The target was a DUF4911 domain-containing protein from Fusobacteriota.

Target sequence: MNSLEFYIKTDKKNIDFINKTIEAYEGMGIVRTLDPKNGLIKIITLDYYEDDIRNILNGLYKYDVELEIIDERNWEGEL

Starting minibinder sequence: GKSNFEVAKELYNEIVSKFPDEKNVREFAKNVLTAAARLEAAGEGDDDDYLAALASVRDGIIILRMMLRVLRRQ

Every structure and outcome described here came from computational prediction, and none was measured in an assay.

## Design 1: M66N

Met66, in the binder's third helix, lay against the target's Gly27, Thr45 and Leu46. The calculation strongly disfavored M66N, and the binder could no longer be placed reliably. The shorter, polar asparagine probably could not replace methionine's nonpolar packing. The starting design remained the template for further substitutions.

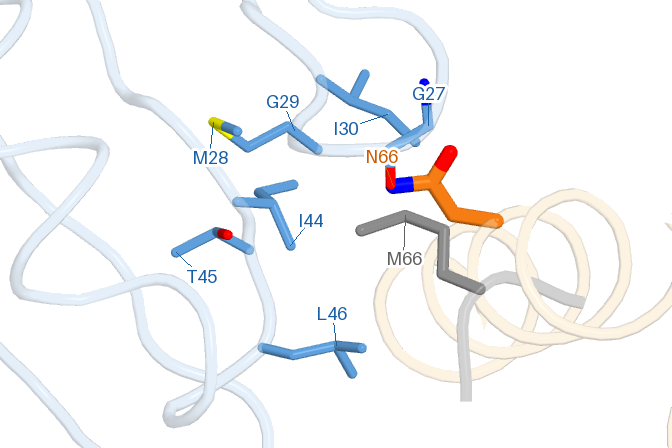
M66N near target Gly27, Thr45 and Leu46, with the old side chain in gray, the new one in orange and target residues in blue. Throughout, dashed lines are the polar contacts of just the one model drawn; a bond that most other predictions lack is treated as absent in the text.

## Design 2: D59L

Asp59, earlier in the same helix, formed a salt bridge with target Arg32. D59L produced a large predicted gain and became the template. Leucine gave up the salt bridge but settled against the target's Ile44 and Trp75, while binder Met66 gained contact with target Ile30. Covering this hydrophobic patch was apparently worth more than the charge pair alone.

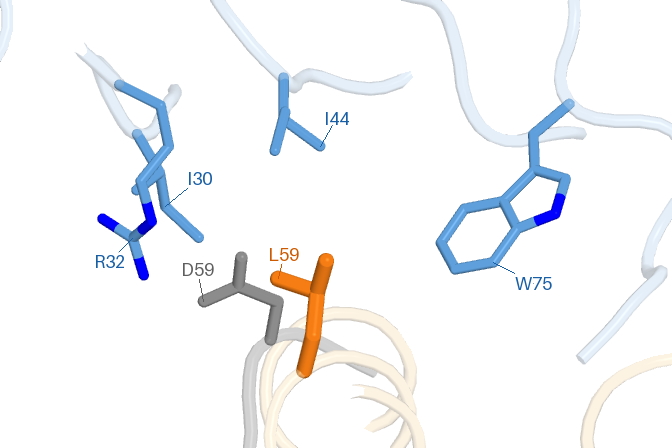
D59L with target Ile30, Arg32, Ile44 and Trp75.

## Design 3: F28V+A35R+L59M+I63F

In the binder's second helix, Phe28 rested on target Trp75 and Gly77, and Ala35 grazed Leu79. In the third, Leu59 and Ile63 both met target Ile44 and Trp75. The combination was strongly disfavored, with no dependable binding mode. Reshaping so many side chains around Trp75 may have spoiled the fit, though no single substitution could be blamed.

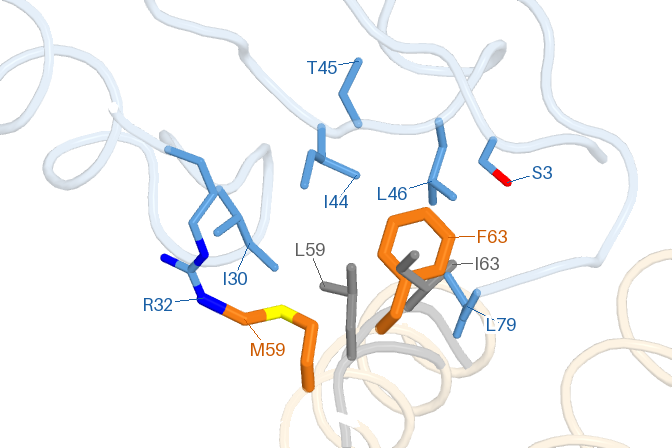
I63F and L59M near target Ile30, Arg32, Ile44 and Leu46.

## Design 4: E22L+I62A+V70Y+L71M

The binder's loop residue Glu22 brushed target Met1. In the third helix, Ile62 contacted target Ile30, Val70 sat among Met1, Tyr48 and Tyr49, and Leu71 leaned on Met1. A large predicted loss followed, and the binder's position became uncertain. Alanine may have left a gap, or tyrosine may have crowded its neighbors, but these effects were not separated.

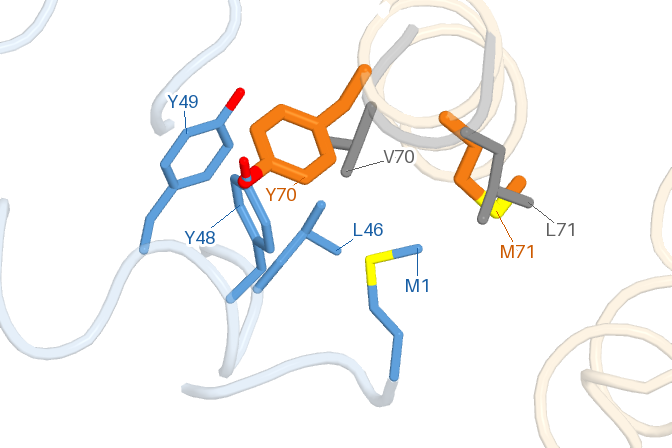
V70Y and L71M, overlaid on the template's pose, with target Met1, Leu46, Tyr48 and Tyr49.

## Design 5: G60M

Gly60, in the binder's third helix, had no consistent contact with the target. G60M was heavily disfavored by the calculation, which found no convincing arrangement of the complex. With the surrounding binder residues unchanged, there may have been too little room for a long side chain.

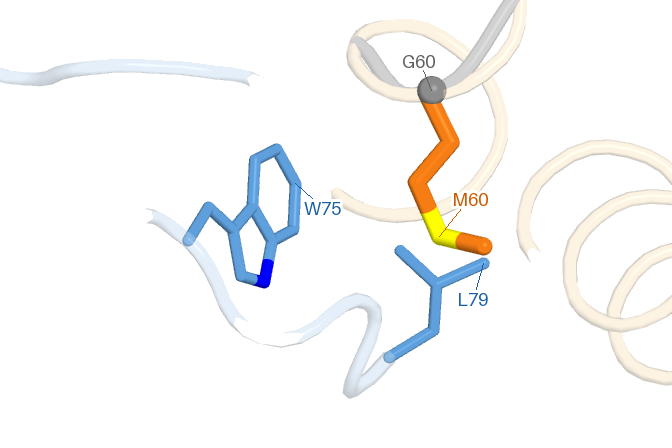
G60M, overlaid on the template's pose, with target Trp75 and Leu79.

## Design 6: V32S

Val32, in the binder's second helix, nestled against the target's C-terminal Leu79. Exchanging it for serine caused a large predicted loss and left the complex poorly defined. The small, polar side chain probably removed hydrophobic support for Leu79, with nothing nearby to replace it.

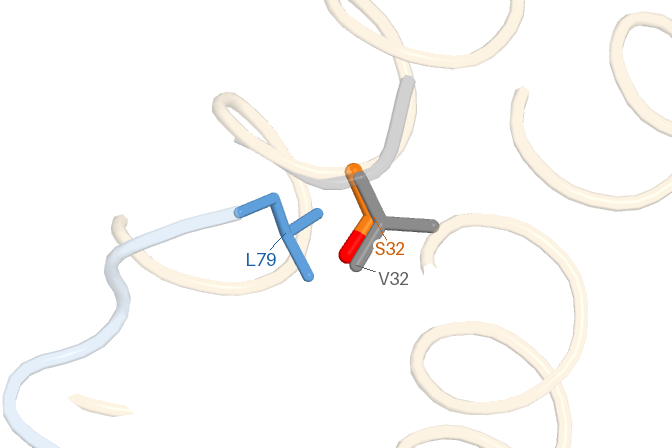
V32S, overlaid on the template's pose, with target Leu79.

## Design 7: V32S+A55Q+L59D+G60M

In the template, Val32 contacted target Leu79, and Leu59 contacted Ile44 and Trp75. The third helix's Ala55 and Gly60 made no lasting target contact. The calculation favored this combination, making it the new template.

Met60 stretched along target Trp75, Gly77, Glu78 and Leu79. Asp59 restored the salt bridge to target Arg32 while retaining contact with Ile44 and Trp75. Ser32 only skimmed target Gly77, as Gln55 did Arg32. Binder Phe28 also reached target Glu76, and binder Asn31 moved its backbone hydrogen bond from Gly77 to Glu76.

V32S and G60M had each been a large predicted loss alone. Plausibly, serine made room for methionine, which took over the packing against Leu79. The accompanying substitutions at 55 and 59 could also have contributed.

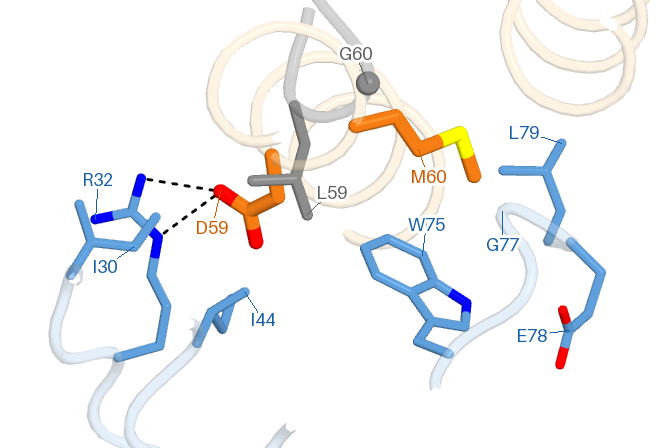
L59D and G60M with target Arg32, Ile44, Trp75 and Leu79.

## Design 8: R38Q

Arg38, in the binder's second helix, had no persistent partner on the target. R38Q gave a predicted gain and was carried forward as the template. Gln38 made glancing contact with target Leu79, while binder Met66 lost contact with Thr45. A shorter, neutral side chain may have sat more comfortably beside the leucine, but these contacts explained little of the gain.

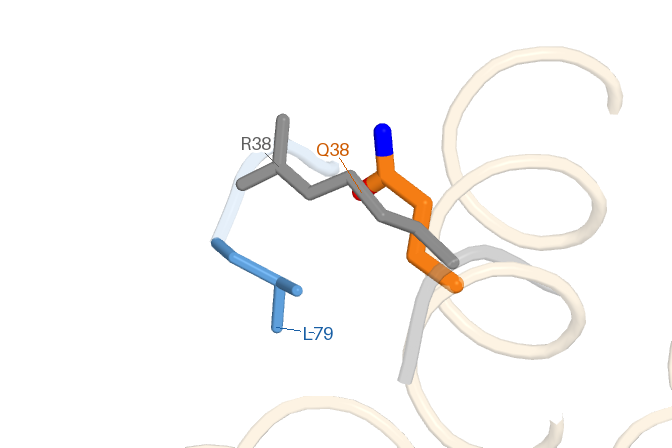
R38Q with target Leu79.

## Design 9: E27Q+F28Y+A35G+D59Q

Binder Glu27 grazed target Glu76, Phe28 contacted Ser3, Trp75, Glu76 and Gly77, and Ala35 met Leu79. Binder Asp59 paired with target Arg32 and lay against Ile30, Ile44 and Trp75. Together, the substitutions brought a large predicted loss.

Tyr28 added hydrogen bonds to the backbone of target Ser3 and Trp75, and Gln59 bonded to Glu5 and Lys42. However, the salt bridge disappeared, Gln27 and Gly35 lost touch with the target, and binder Asn31 lost its bond to Glu76. The new hydrogen bonds seemingly could not offset the combined losses.

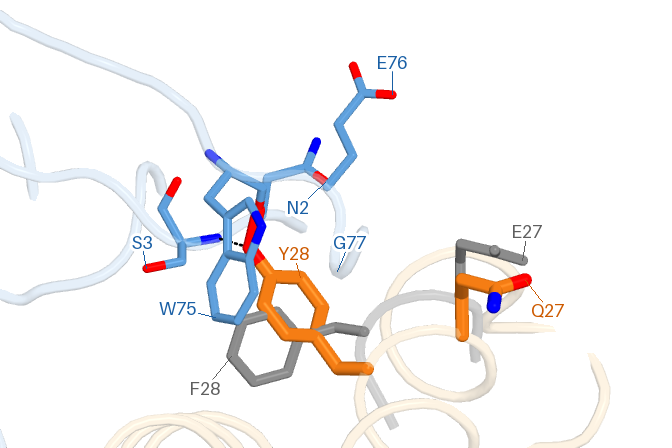
F28Y and E27Q with target Ser3, Trp75, Glu76 and Gly77.

## Design 10: S32Q

Binder Ser32 made only light contact with target Gly77. The calculation strongly disfavored glutamine here. Gln32 found no stable partner, and binder Phe28 lost its contacts with target Ser3, Glu76 and Gly77. With Met60 present, position 32 probably had to stay small to leave the neighboring packing undisturbed.

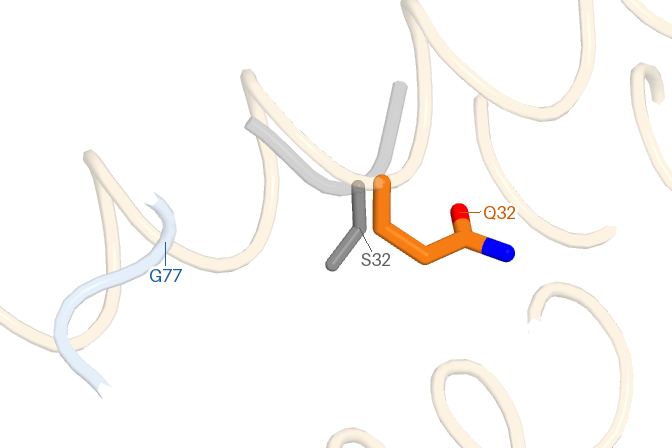
S32Q with target Gly77.

## Design 11: V57L

Val57, in the binder's third helix, just reached target Leu79. V57L left the prediction essentially unchanged, and the template was kept. Leucine made the same marginal contact, suggesting that the extra carbon added little useful packing.

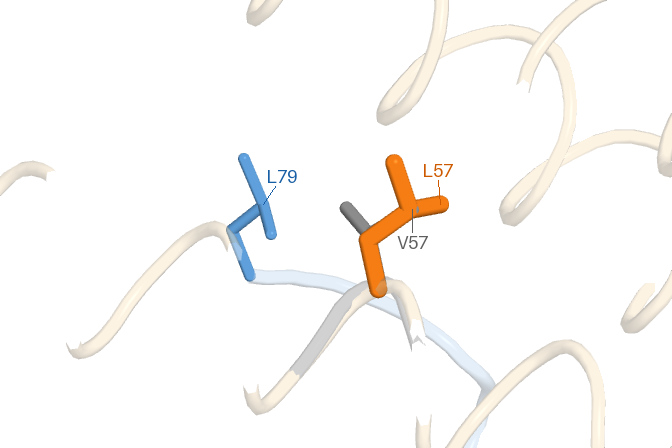
V57L with target Leu79.

## Design 12: F28V

The ring of binder Phe28 lay against target Ser3, Trp75, Glu76 and Gly77. On its own, F28V amounted to a large predicted loss. Valine kept only the Trp75 contact. Binder Asn31 shifted its hydrogen bond back to Gly77, while Val25 lost target Met1 and Ala35 lost Leu79. A broad aromatic ring seemed necessary to span this surface and seat the second helix.

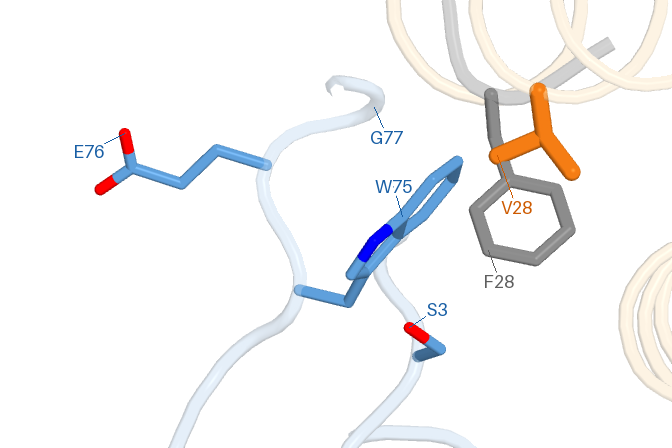
F28V with target Ser3, Trp75, Glu76 and Gly77.

## Design 13: V70P

Val70, near the end of the binder's third helix, fitted among target Met1, Tyr48 and Tyr49. Proline was sharply disfavored, and no trustworthy complex emerged. Because proline cannot donate a backbone hydrogen bond, it likely distorted the helix where it met these residues.

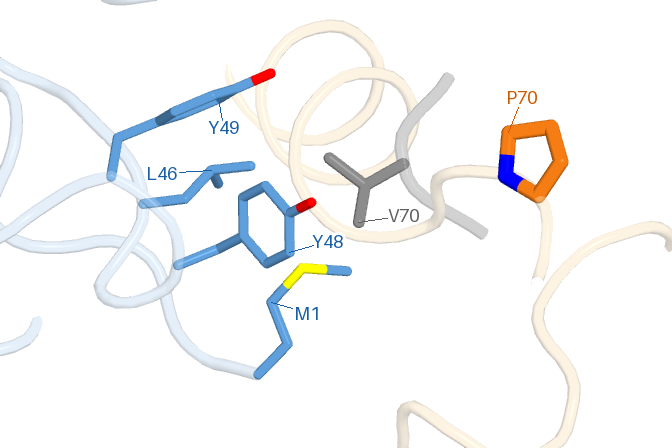
V70P, overlaid on the template's pose, with target Met1, Leu46, Tyr48 and Tyr49.

## Design 14: Q74A

Gln74, in the binder's C-terminal loop, brushed target Tyr48. The calculation was indifferent to Q74A, so it was not adopted. Alanine made no regular contact, while binder Gln55 engaged target Arg32 more fully. The terminal side chain appeared to contribute little.

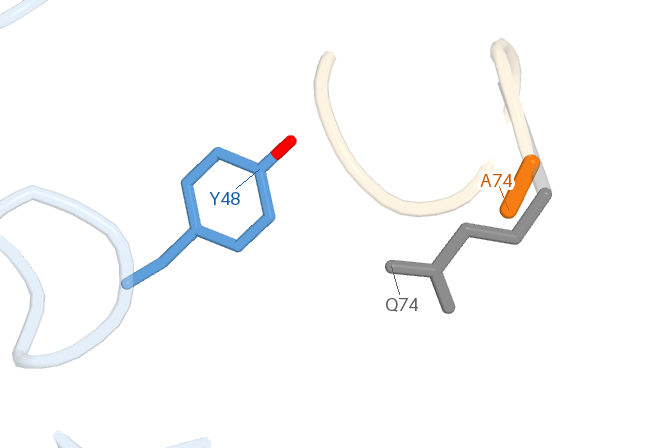
Q74A with target Tyr48.

## Design 15: I63V

Binder Ile63 rested against target Ile44. Shortening it to valine made no appreciable predicted difference, and the template stayed. Val63 contacted target Trp75 instead, and binder Met66 regained Thr45. Either branched hydrophobic residue apparently suited this part of the patch.

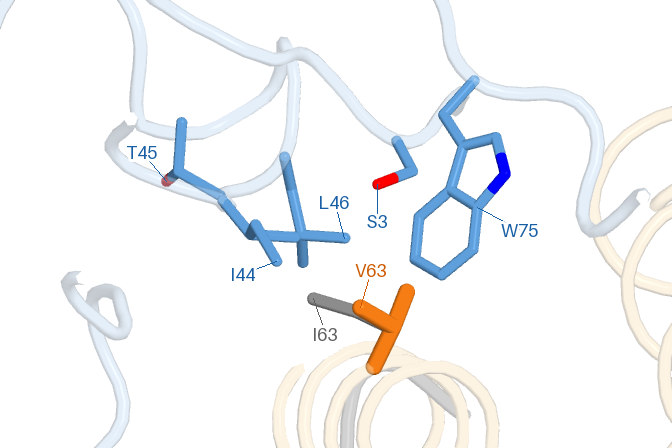
I63V with target Ser3, Ile44, Leu46 and Trp75.

## Design 16: R73L

Arg73, at the end of the binder's third helix, did not consistently touch the target. R73L was disfavored by the calculation. Leucine made no sustained contact either, so the contacts did not explain the loss, although replacing an exposed charge with a hydrophobic group may have mattered.

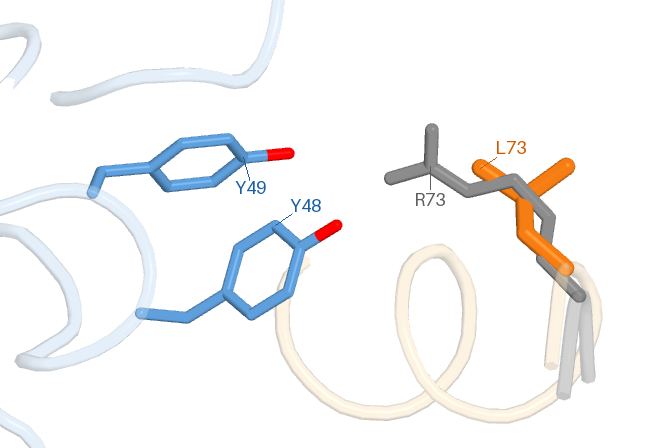
R73L with target Tyr48 and Tyr49.

## Design 17: E22R+V25F+Q55M+V70I

Binder Glu22 grazed target Met1, and Val25, in the second helix, lay firmly against it. Gln55 skimmed target Arg32, while Val70 contacted Met1, Tyr48 and Tyr49. The result was a large predicted loss, with the binder's placement unresolved. Larger side chains may have overcrowded Met1, though their individual effects remained unknown.

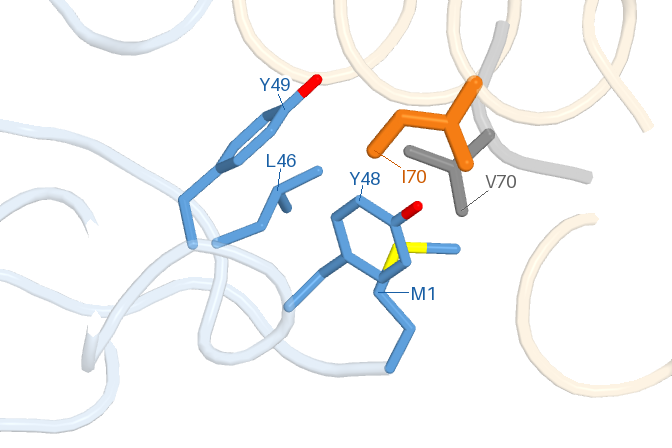
V70I with target Met1, Leu46, Tyr48 and Tyr49.

## Design 18: S32V+Q38R+A53S+M60G

Binder Ser32 lightly touched target Gly77, Gln38 and Ala53 brushed Leu79, and Met60 ran along Trp75, Gly77, Glu78 and Leu79. This set was disfavored. Val32 recovered its contact with Leu79, but Arg38, Ser53 and Gly60 did not engage the target, and binder Phe28 lost Ser3, Glu76 and Gly77. The loss was consistent with Ser32 and Met60 covering the target's tail better than valine and glycine, although the other substitutions were possible contributors.

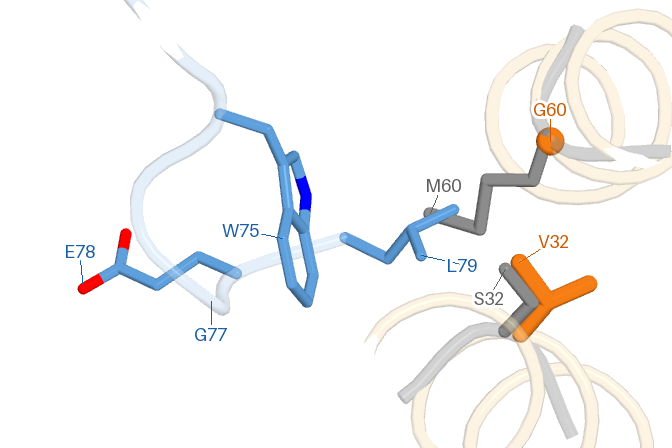
M60G and S32V with target Trp75, Gly77, Glu78 and Leu79.

## What the predictions favored

Design 8 was the best overall. It differed from the start by V32S+R38Q+A55Q+G60M and had a confidently modeled interface, with a large predicted gain over the starting design.

Final minibinder sequence: GKSNFEVAKELYNEIVSKFPDEKNVREFAKNSLTAAAQLEAAGEGDDDDYLAALQSVRDMIIILRMMLRVLRRQ

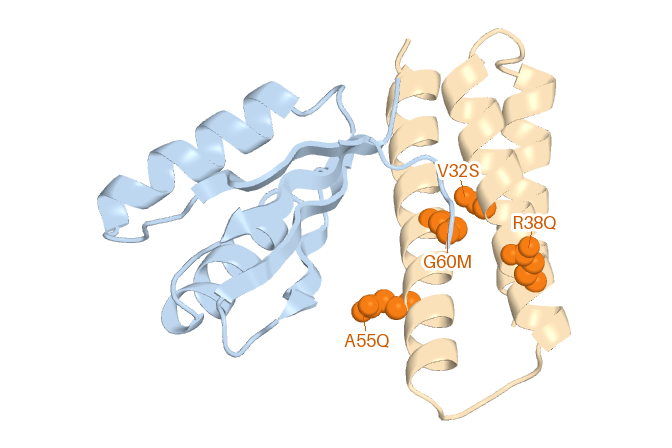
The final complex, with the target in pale blue, the binder in pale orange and side chains that differ from the start as orange spheres.

Along the target's C-terminal tail, the predictions favored an aromatic ring at binder position 28 and methionine at 60, accompanied by a small serine at 32. Binder Asn31 supplied a hydrogen bond to the tail's backbone, Ala35 contacted Leu79, and glutamine was preferred to arginine at 38.

On the target's strands, the favored designs combined hydrophobic packing from binder Ile62, isoleucine or valine at 63, and Met66. Binder position 59 did well when it covered target Ile44 and Trp75, either as leucine or as an aspartate that also paired with Arg32. Binder Val25, Met67, Val70 and Leu71 surrounded target Met1, with Val70 also reaching Tyr48 and Tyr49.

The predictions argued against shrinking binder Phe28 to valine, introducing Ser32 or Met60 alone, and placing glutamine at 32, asparagine at 66, proline at 70 or leucine at 73. Above all, they favored broad, closely fitted packing, with neighboring side chains sized to accommodate one another.